The target is an alphaproteobacterial guanosine-3',5'-bis(diphosphate) 3'-pyrophosphohydrolase / GTP pyrophosphokinase, or (p)ppGpp synthetase II, possibly just one domain of it.

Target sequence: MTHHDTLRRITEAFDFAAKVHSGQTRKGHAAEPYVNHVADVAARLARSPHATETTVIAAILHDTVEDTDHSIEEIAARFGAEVAAYVAEVTDDSTLDRAEQRRRQVEDAAHKSDGAKRIKLADKASNLTALAESPPHFWDIGRKRDYLAWARAVAEGLRGVDPVLERDFDEAAQRAEKALGL

Starting minibinder: SVLEEFKKKLKEIPKDSEDLYIELRMLLIEFFKEYAKAVLKYKDKPEYKEKLQEMLDDLKELRDAIEKIKFS

Predicted structure:
């Protein structure tokens, strides 16, 4: 893959993600468009010296399947099997309820590929930054603190893969901890 | 703008291929972040479609510029 091809494919991934997430909003005080989250995750991932074409593209695309009309097979056809495999690793099983999905994220974290672990570190850092700055409107303090504890539990399985992204996660967790009075 | 910074970076000589690639990759990600900010800024405003189309036109310019890059 040439540098031309990589840059071109990143623009294609951005275009696809922007179209998929058009009109979606995050559940938070600001009601931010969902594309803001995926843009932040991609930016965090791209700071890693281990960022590759396929992990950057997968980070841009990481939520394009979950709760959408799009499939892993479509991602594979558009962006290749390696990108699709990363997106699959970071997409919850929609047949499980939310509690089981969250439990599986903790249990499965240590078994993810290195690329998926990097994407998940960036994803959780973005989510904790949002928790600190634009928390969901209807969450009480206990629920917010439970989310922080859960995100830390997931991140424990991701340790050892990327010091840059781990530090970014830790800084985001510290900001959330302070915002929650801990 | 990020598009103007991207074009400016392409005019610098000489270019180290790997360093240029890394810088351009970061600028594309910054463009994505600016697009996301524009979505938020113009949400529910009458100029929404026009402003987002301007950003998509900028993305097309970025793609055209990428195809013309000469990496050594």
């Amino acid at each position: 893959m040439t540098h031309h091809d990589t840059l071109r494919r990143i623009t294609e991934a951005f275009d696809f993600a922007a179209k998929v997430h058009s009109g979606q909003t995050r559940k938070g005080h600001a009601a931010e468009p969902y594309v803001n989250h995926v843009a932040d995750v991609a930016a965090r991932l791209a700071r890693s010296p281990h960022a590759t074409e396929t992990t950057v593209i997968a980070a841009i695309l990481h939520d394009t399947v979950e709760d959408t009309d799009h499939s892993i097979e479509e991602i594979a056809a558009r962006f290749g099997a390696e990108v699709a495999a990363y997106v699959a690793e970071v997409t919850d099983d929609s047949t499980l309820d939310r509690a089981e999905q969250r439990r599986r994220q903790v249990e499965d974290a240590a078994h993810k590929s290195d690329g998926a672990k990097r994407i998940k570190l960036a994803d959780k850092a973005s989510n904790l930054t949002a928790l600190a700055e634009s928390p969901p409107h209807f969450w009480d303090i206990g629920r917010k603190r439970d989310y922080l504890a859960w995100a830390r539990a997931v991140a424990e399985g991701l340790r050892g893969v990327d010091p840059v992204l781990e530090r970014d996660f830790d800084e985001a967790a510290q900001r959330a901890e302070k915002a929650l009075g801990l | 703008s990020v598009l103007e910074e991207f074009k400016k970076k392409l005019k610098e000589i000489p270019k180290d291929s790997e360093d240029l690639y890394i810088e351009l990759r970061m600028l594309l990600i910054e463009f994505f972040k600016e697009y996301a900010k524009a979505v938020l800024k113009y949400k529910d405003k009458p100029e929404y479609k026009e402003k987002l189309q301007e950003m998509l036109d900028d993305l097309k310019e970025l793609r055209d510029a990428i195809e013309k890059i000469k990496f050594s």

All structures here are computer models, and every binding outcome is a prediction drawn from them rather than a measurement.

What happens when isoleucine 22, in the binder's second helix, changes to tyrosine?

Result: The substitution is predicted to be beneficial, and this variant becomes the running best. Neither the isoleucine nor the larger, more polar tyrosine keeps a steady contact with the target, so the interface does not explain the gain.

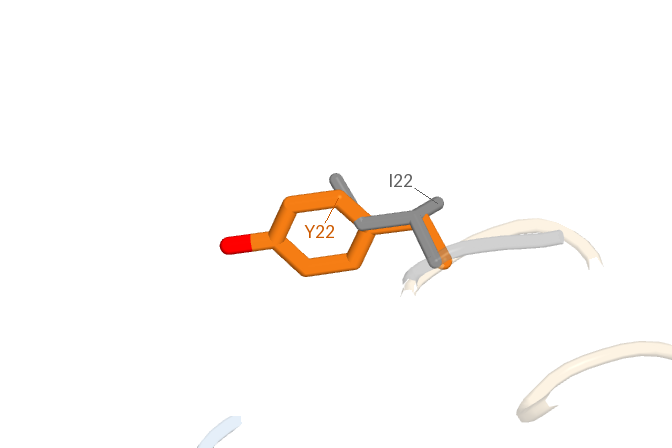
Isoleucine 22 to tyrosine, with no target residue near enough to draw; close-ups show the old side chain in gray, the new one in orange and target residues in blue. Only one of the repeated predictions is pictured each time, with dashes for its possible hydrogen bonds; the text follows the consensus of the predictions, so the two can differ.

How does the binder respond to changing arginine 25 to serine, in the same helix?

Result: The variant ranks far lower and is dropped. Arg25 lies against the target's Ile10, a reminder that arginine offers a hydrocarbon stem as well as a charge. With serine, the calculation cannot place the binder reliably. The short, polar side chain probably leaves that greasy surface uncovered.

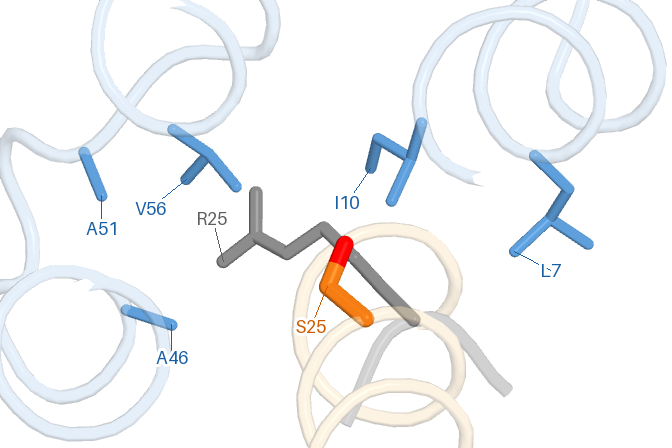
Arginine 25 to serine, near target Leu7, Ile10 and Val56.

What comes of pairing phenylalanine 32 to lysine with leucine 40 to isoleucine, both in the second helix?

Result: The calculation strongly disfavors the pair, and neither is kept. Phe32 sits in a hydrophobic patch formed by the target's Phe14, Val35, Val38, Ala39 and Ile60, while Leu40 rests on target Pro33. The variant has no dependable bound arrangement. Burying a charge in that patch is a plausible cause, though the altered branching at position 40 could also matter.

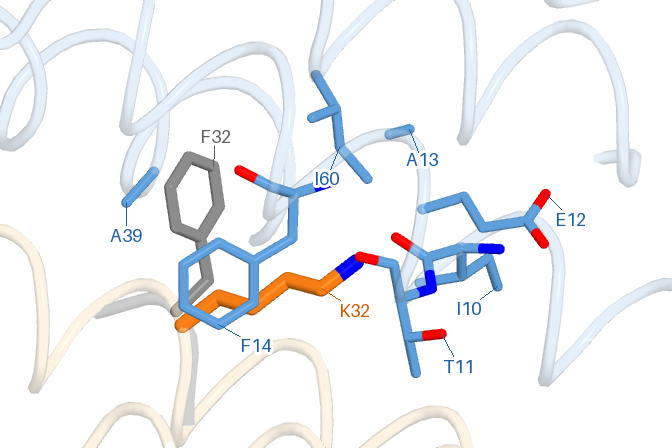
Phenylalanine 32 to lysine, overlaid on the earlier design's pose, near target Phe14, Ala39 and Ile60.

What if phenylalanine 32 to lysine comes with isoleucine 69 to asparagine, in the binder's terminal loop?

Result: This pair is also predicted to be highly deleterious and is discarded. Ile69 only grazes the target's His4 and Leu7, whereas Phe32 is deeply engaged. Again no convincing complex emerges. Suspicion falls on the lysine common to both variants, but it is never tested alone.

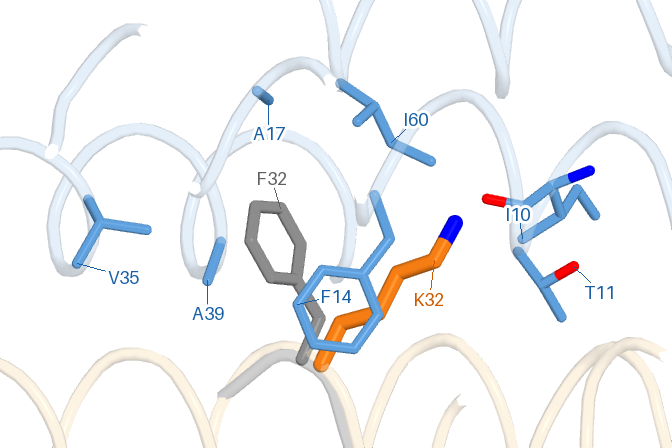
Phenylalanine 32 to lysine, superimposed on the earlier design's pose, beside target Phe14, Val35 and Ala39.

How does the second helix take arginine 25 to methionine together with phenylalanine 32 to methionine?

Result: The pair is predicted to be neutral, so the running best stands. Met25 retains target Ile10 and adds Leu7. Met32 keeps target Phe14 and Ile60 and reaches Ile10, but gives up Val35, Val38 and Ala39. Elsewhere, binder Tyr35 picks up target Val35, while binder Glu18 loses its hydrogen bond to target His3. Flexible, nonpolar methionines seem to allow a repacking in which gains and losses balance.

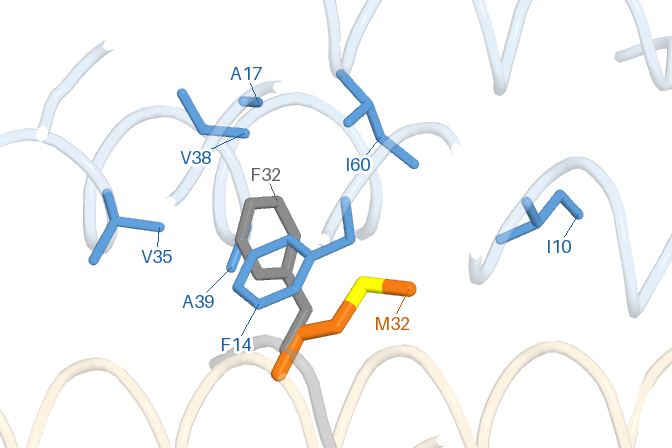
Phenylalanine 32 to methionine, among target Ile10, Phe14, Val35 and Ile60.

What is the effect of tyrosine 21 to phenylalanine plus leucine 24 to arginine, early in the second helix?

Result: The variant ranks much lower and is set aside. Tyr21 covers the target's His3, Thr6 and Leu7, and Leu24 also leans on that leucine. Afterward, the binder's position is uncertain. Either removing the hydroxyl near polar residues or bringing a charge up to Leu7 could be responsible.

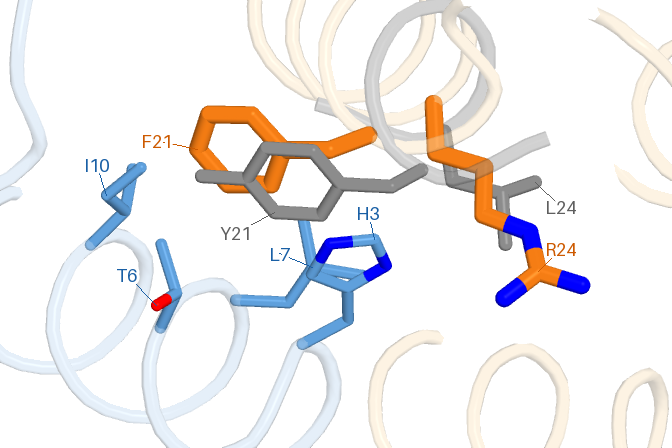
Tyrosine 21 to phenylalanine and leucine 24 to arginine, with target His3, Thr6, Leu7 and Ile10.

What does leucine 59 to proline do in the binder's third helix?

Result: It is expected to hurt severely and is not adopted. Leu59 fits against the target's Thr11 and Phe14, and the proline variant yields no trustworthy complex. Proline lacks the amide hydrogen needed for helical hydrogen bonding, so it probably distorts the helix as well as removing the leucine's packing.

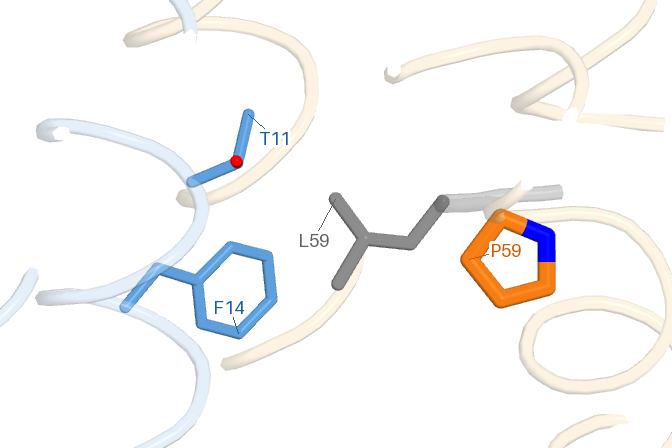
Leucine 59 to proline, placed on the earlier design's pose, next to target Thr11 and Phe14.

What about glutamate 18 to proline, in the loop before the binder's second helix?

Result: The calculation favors this substitution, and Pro18 joins Tyr22 in the running best. Glu18 touches and hydrogen-bonds to target His3, whereas Pro18 makes no lasting contact. The neighboring helix settles differently: binder Arg25 gains target Leu7 and Val56, and binder Ile29 gains Phe14, although binder Leu28 and Phe31 lose some packing. Proline may stiffen the loop in a useful shape, which would outweigh the lost hydrogen bond.

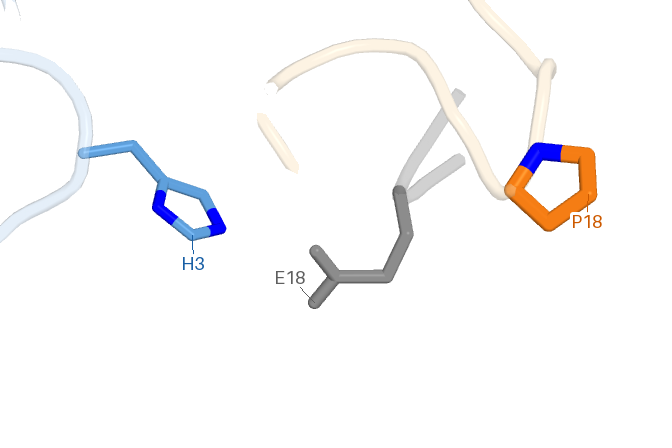
Glutamate 18 to proline, beside target His3.

How do methionine 26 to asparagine and phenylalanine 32 to isoleucine fare together in the second helix?

Result: They are predicted to be strongly deleterious, and neither is carried forward. Met26 rests on target Ala46, which the shorter, polar asparagine only brushes. In the running best, Phe32 spans target Phe14, Ala18, Val35 and Ala39, but Ile32 reaches only Phe14 and Ala39. Binder Ile29 also loses target Phe14 and Ala42. Despite some new contacts elsewhere, thinner hydrophobic packing is the likely cost, and it cannot be assigned to either substitution alone.

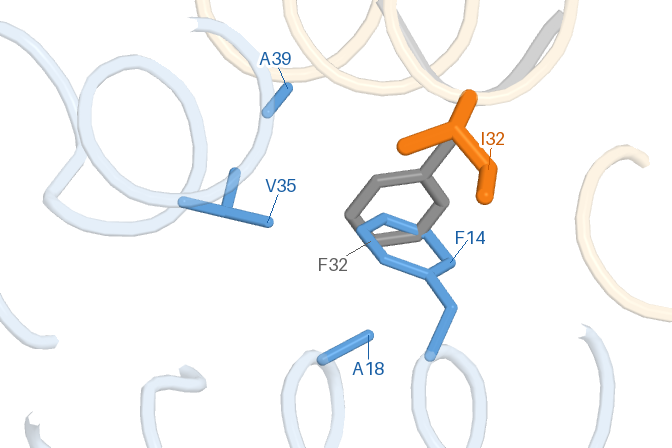
Phenylalanine 32 to isoleucine, with target Phe14, Ala18, Val35 and Ala39.

What does arginine 25 to methionine do by itself?

Result: The variant ranks far below the running best, so arginine stays. Arg25 now extends across the target's Leu7, Ile10 and Val56, while Met25 holds only Ile10. Farther along, binder Tyr35 loses target Ala18 and Val35, and binder Ala36 loses Asn36. Arginine's reach appears valuable in this setting. The earlier neutral variant had both Met32 and Glu18, so the effect of Met25 seems to depend on its surroundings.

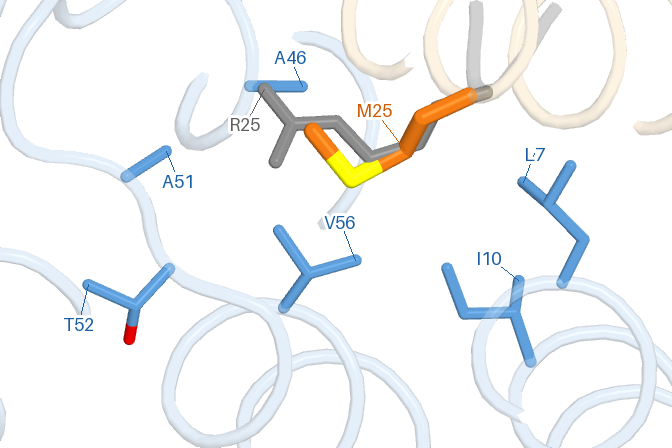
Arginine 25 to methionine, near target Leu7, Ile10, Ala46 and Val56.

What follows from valine 39 to alanine, late in the binder's second helix?

Result: This substitution is expected to hurt and is left out. Val39 touches the target's loop residue Pro33 and the nearby Val35, and alanine holds neither steadily. Other contacts shift too, with binder Phe32 losing target Ala18 and binder Leu40 gaining Glu32. A lone methyl group is probably too small to fill this spot.

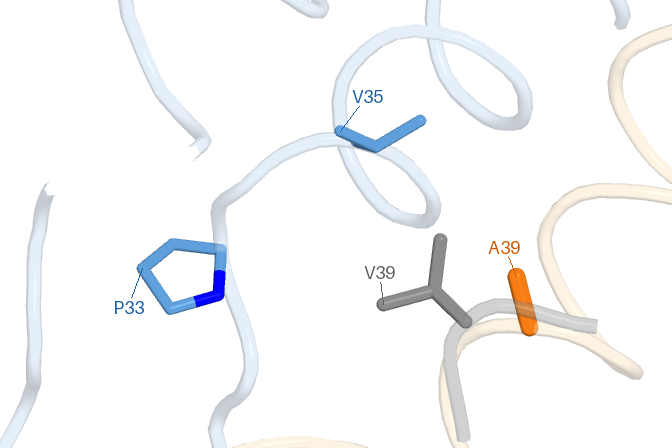
Valine 39 to alanine, opposite target Pro33 and Val35.

Where does the design stand with lysine 33 to isoleucine, in the second helix, and phenylalanine 71 to tyrosine, in the terminal loop?

Result: The combination is heavily disfavored, and the running best is unchanged. Lys33 lies on target Ala39 and forms a salt bridge with Asp40, though it is also near the like-charged Arg47. Phe71 sits against target His3 and His4. The variant cannot be positioned with confidence. Isoleucine cannot form the salt bridge and tyrosine adds a hydroxyl to accommodate, but their effects are not separated.

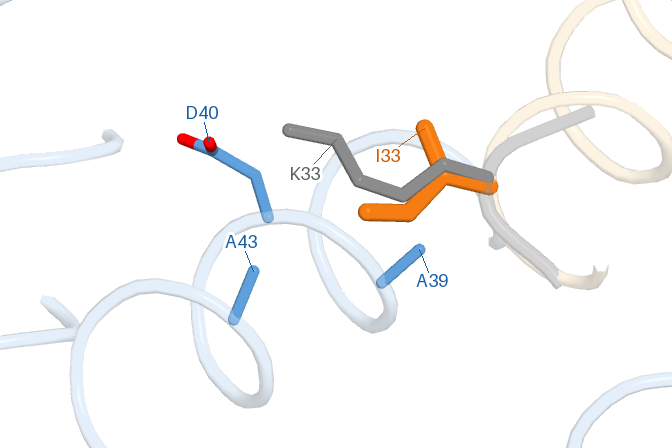
Lysine 33 to isoleucine, mapped onto the earlier design's pose, facing target Ala39, Asp40 and Ala43.

What happens when arginine 25 to methionine is combined with glutamate 67 to serine, in the third helix?

Result: The variant ranks far lower and is not retained. Met25 keeps target Ile10 and gains Ala46, but misses Leu7 and Val56. Glu67's salt bridge with target Arg8 disappears, and Ser67 instead makes a backbone hydrogen bond with target His4. Binder Tyr35 again loses its packing. Since Met25 is already costly on this background, the variant says little about the serine.

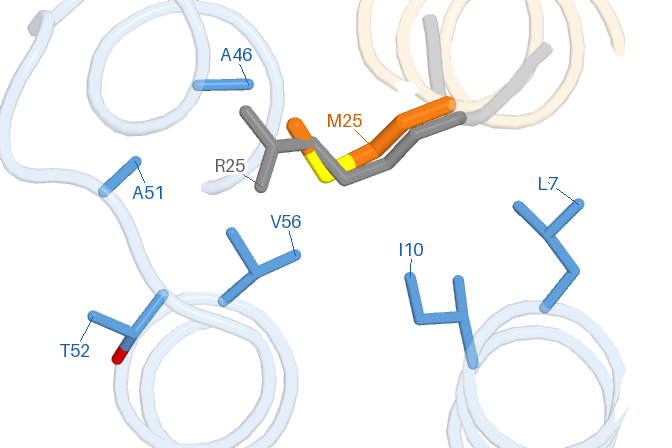
Arginine 25 to methionine, shown with target Leu7, Ile10, Ala46 and Val56.

How does leucine 40 to lysine play out toward the end of the second helix?

Result: It is predicted to be very deleterious, so leucine remains. Leu40 rests on the ring of target Pro33, and with lysine the model finds no reliable placement. Although target Glu32 is nearby and might seem to invite a positive charge, the position apparently depends more on leucine's nonpolar fit.

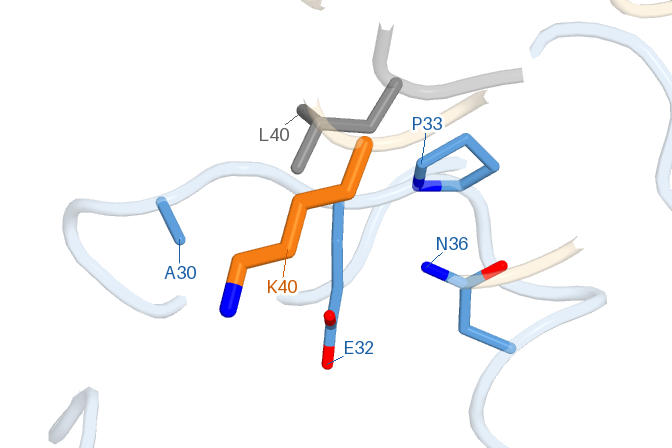
Leucine 40 to lysine, near target Glu32, Pro33 and Asn36.

What is the outcome of lysine 33 to leucine along with arginine 63 to serine, in the third helix?

Result: The calculation strongly disfavors this variant, which is discarded. Leucine cannot reproduce Lys33's salt bridge with target Asp40. Arg63 lies along target Arg8 and Thr11, and serine removes both its repulsion with Arg8 and most of its packing surface. No credible complex results. Both variants with a hydrophobic residue at 33 rank poorly, but each carries another substitution that could be the cause.

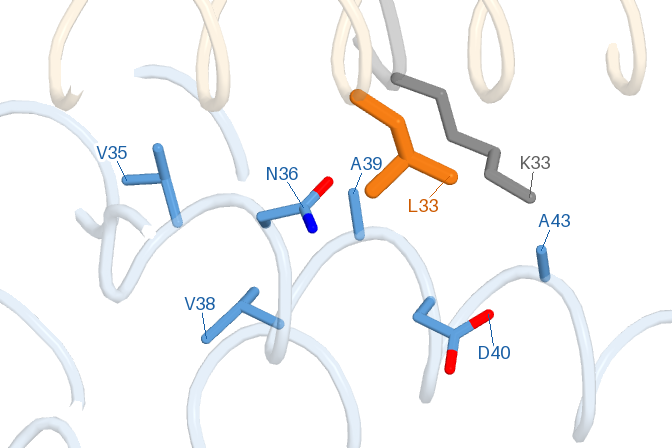
Lysine 33 to leucine, set on the earlier design's pose, near target Ala39, Asp40 and Ala43.

What does glutamate 67 to serine do alone?

Result: It is expected to hurt greatly, and glutamate is kept. As before, a backbone hydrogen bond with target His4 replaces the salt bridge with Arg8. Binder Lys60 also loses a salt bridge with target Asp15, and binder Arg25 and Val39 lose Val56 and Pro33, respectively. The Glu67 charge pair probably helps hold the whole binder in register.

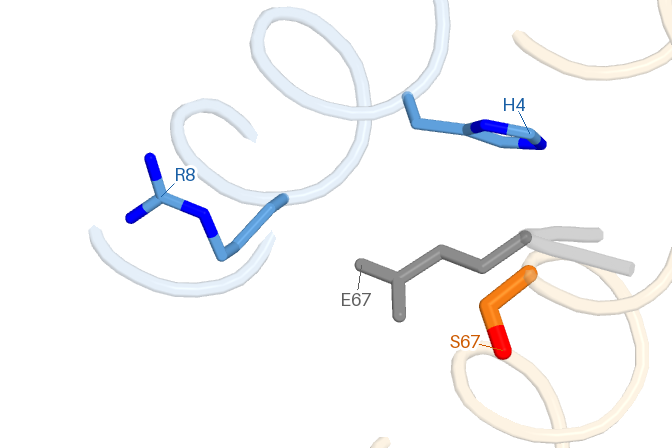
Glutamate 67 to serine, with target His4 and Arg8.

How does the binder fare with tyrosine 21 to leucine?

Result: The variant ranks much lower, and tyrosine stays. Tyr21 spreads over the target's His3, Thr6 and Leu7, while the leucine variant has no well-defined bound position. This partly polar surface seems to suit a broad ring with a hydroxyl. The earlier Phe21 variant is consistent with that reading, though its second substitution leaves the hydroxyl's role open.

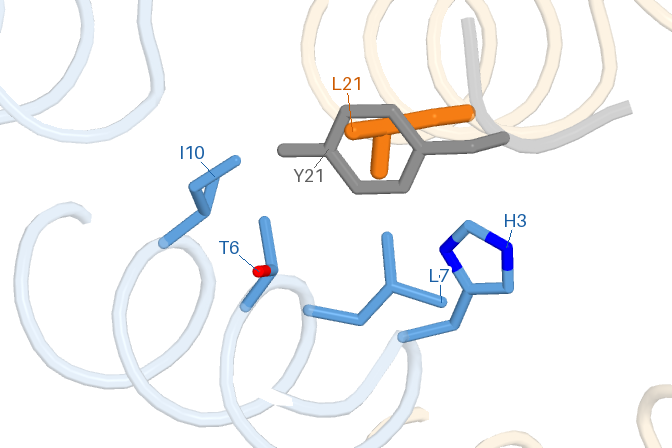
Tyrosine 21 to leucine, beside target His3, Thr6, Leu7 and Ile10.

What comes of arginine 63 to glutamine together with isoleucine 69 to valine?

Result: The pair is predicted to be beneficial, and both enter the running best. Gln63 preserves the packing on target Arg8 and Thr11 without putting a positive charge next to Arg8. Val69 keeps the backbone hydrogen bond that Ile69 makes with target His4. Some contacts go, including binder Lys33's salt bridge with target Asp40, which is therefore not indispensable. Relief of repulsion, with more length than serine offers, is a reasonable explanation, but the valine may contribute too.

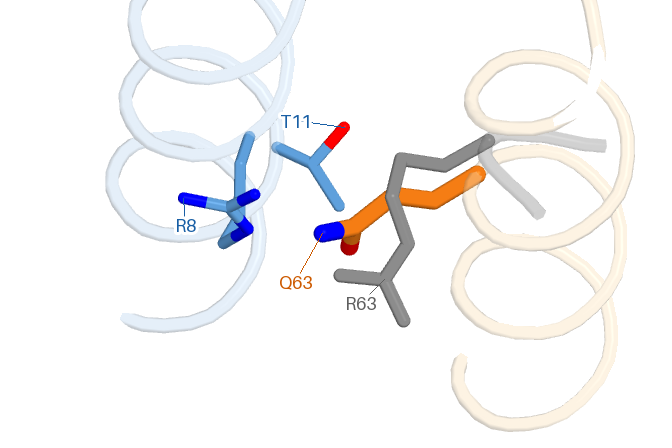
Arginine 63 to glutamine, against target Arg8 and Thr11.

This variant is the best overall. It carries glutamate 18 to proline, isoleucine 22 to tyrosine, arginine 63 to glutamine and isoleucine 69 to valine, ranks far higher than the starting design, and has a confidently predicted interface.

Final minibinder: SVLEEFKKKLKEIPKDSPDLYYELRMLLIEFFKEYAKAVLKYKDKPEYKEKLQEMLDDLKELQDAIEKVKFS

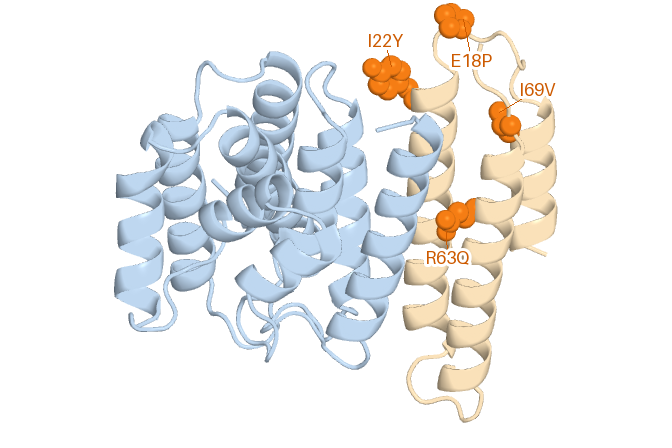
The whole final complex, with the target in pale blue, the binder in pale orange and side chains that differ from the start as orange spheres.

For this target, the predictions favor a binder whose second helix covers a largely hydrophobic surface running from target Leu7 past Phe14 to Pro33. At one end, they favor binder Tyr21 over target His3, Thr6 and Leu7, with Leu24 and Leu28 on Leu7 and the long Arg25 on Ile10. In the middle, binder Ile29, Phe32 and Tyr35 supply nonpolar bulk around target Phe14, Ala18 and Val35. Methionine at 32 is tolerated in the one combination tried. At the other end, binder Val39 and Leu40 provide nonpolar contact with target Pro33.

In the third helix, the predictions favor Leu59 against target Thr11 and an acidic Glu67 paired with Arg8. Uncharged Gln63 beside that arginine is favored in combination with Val69, whose backbone bonds to target His4. Pro18 and Tyr22 are favored without any steady target contact.

The calculation disfavors proline at binder position 59, lysine at 40, leucine at 21, and shorter side chains at 39 and 67. At 25 it disfavors serine and, in the Pro18 background, methionine. Lysine or isoleucine at 32 and hydrophobic replacements for Lys33 also look best avoided, although that evidence comes only from paired substitutions.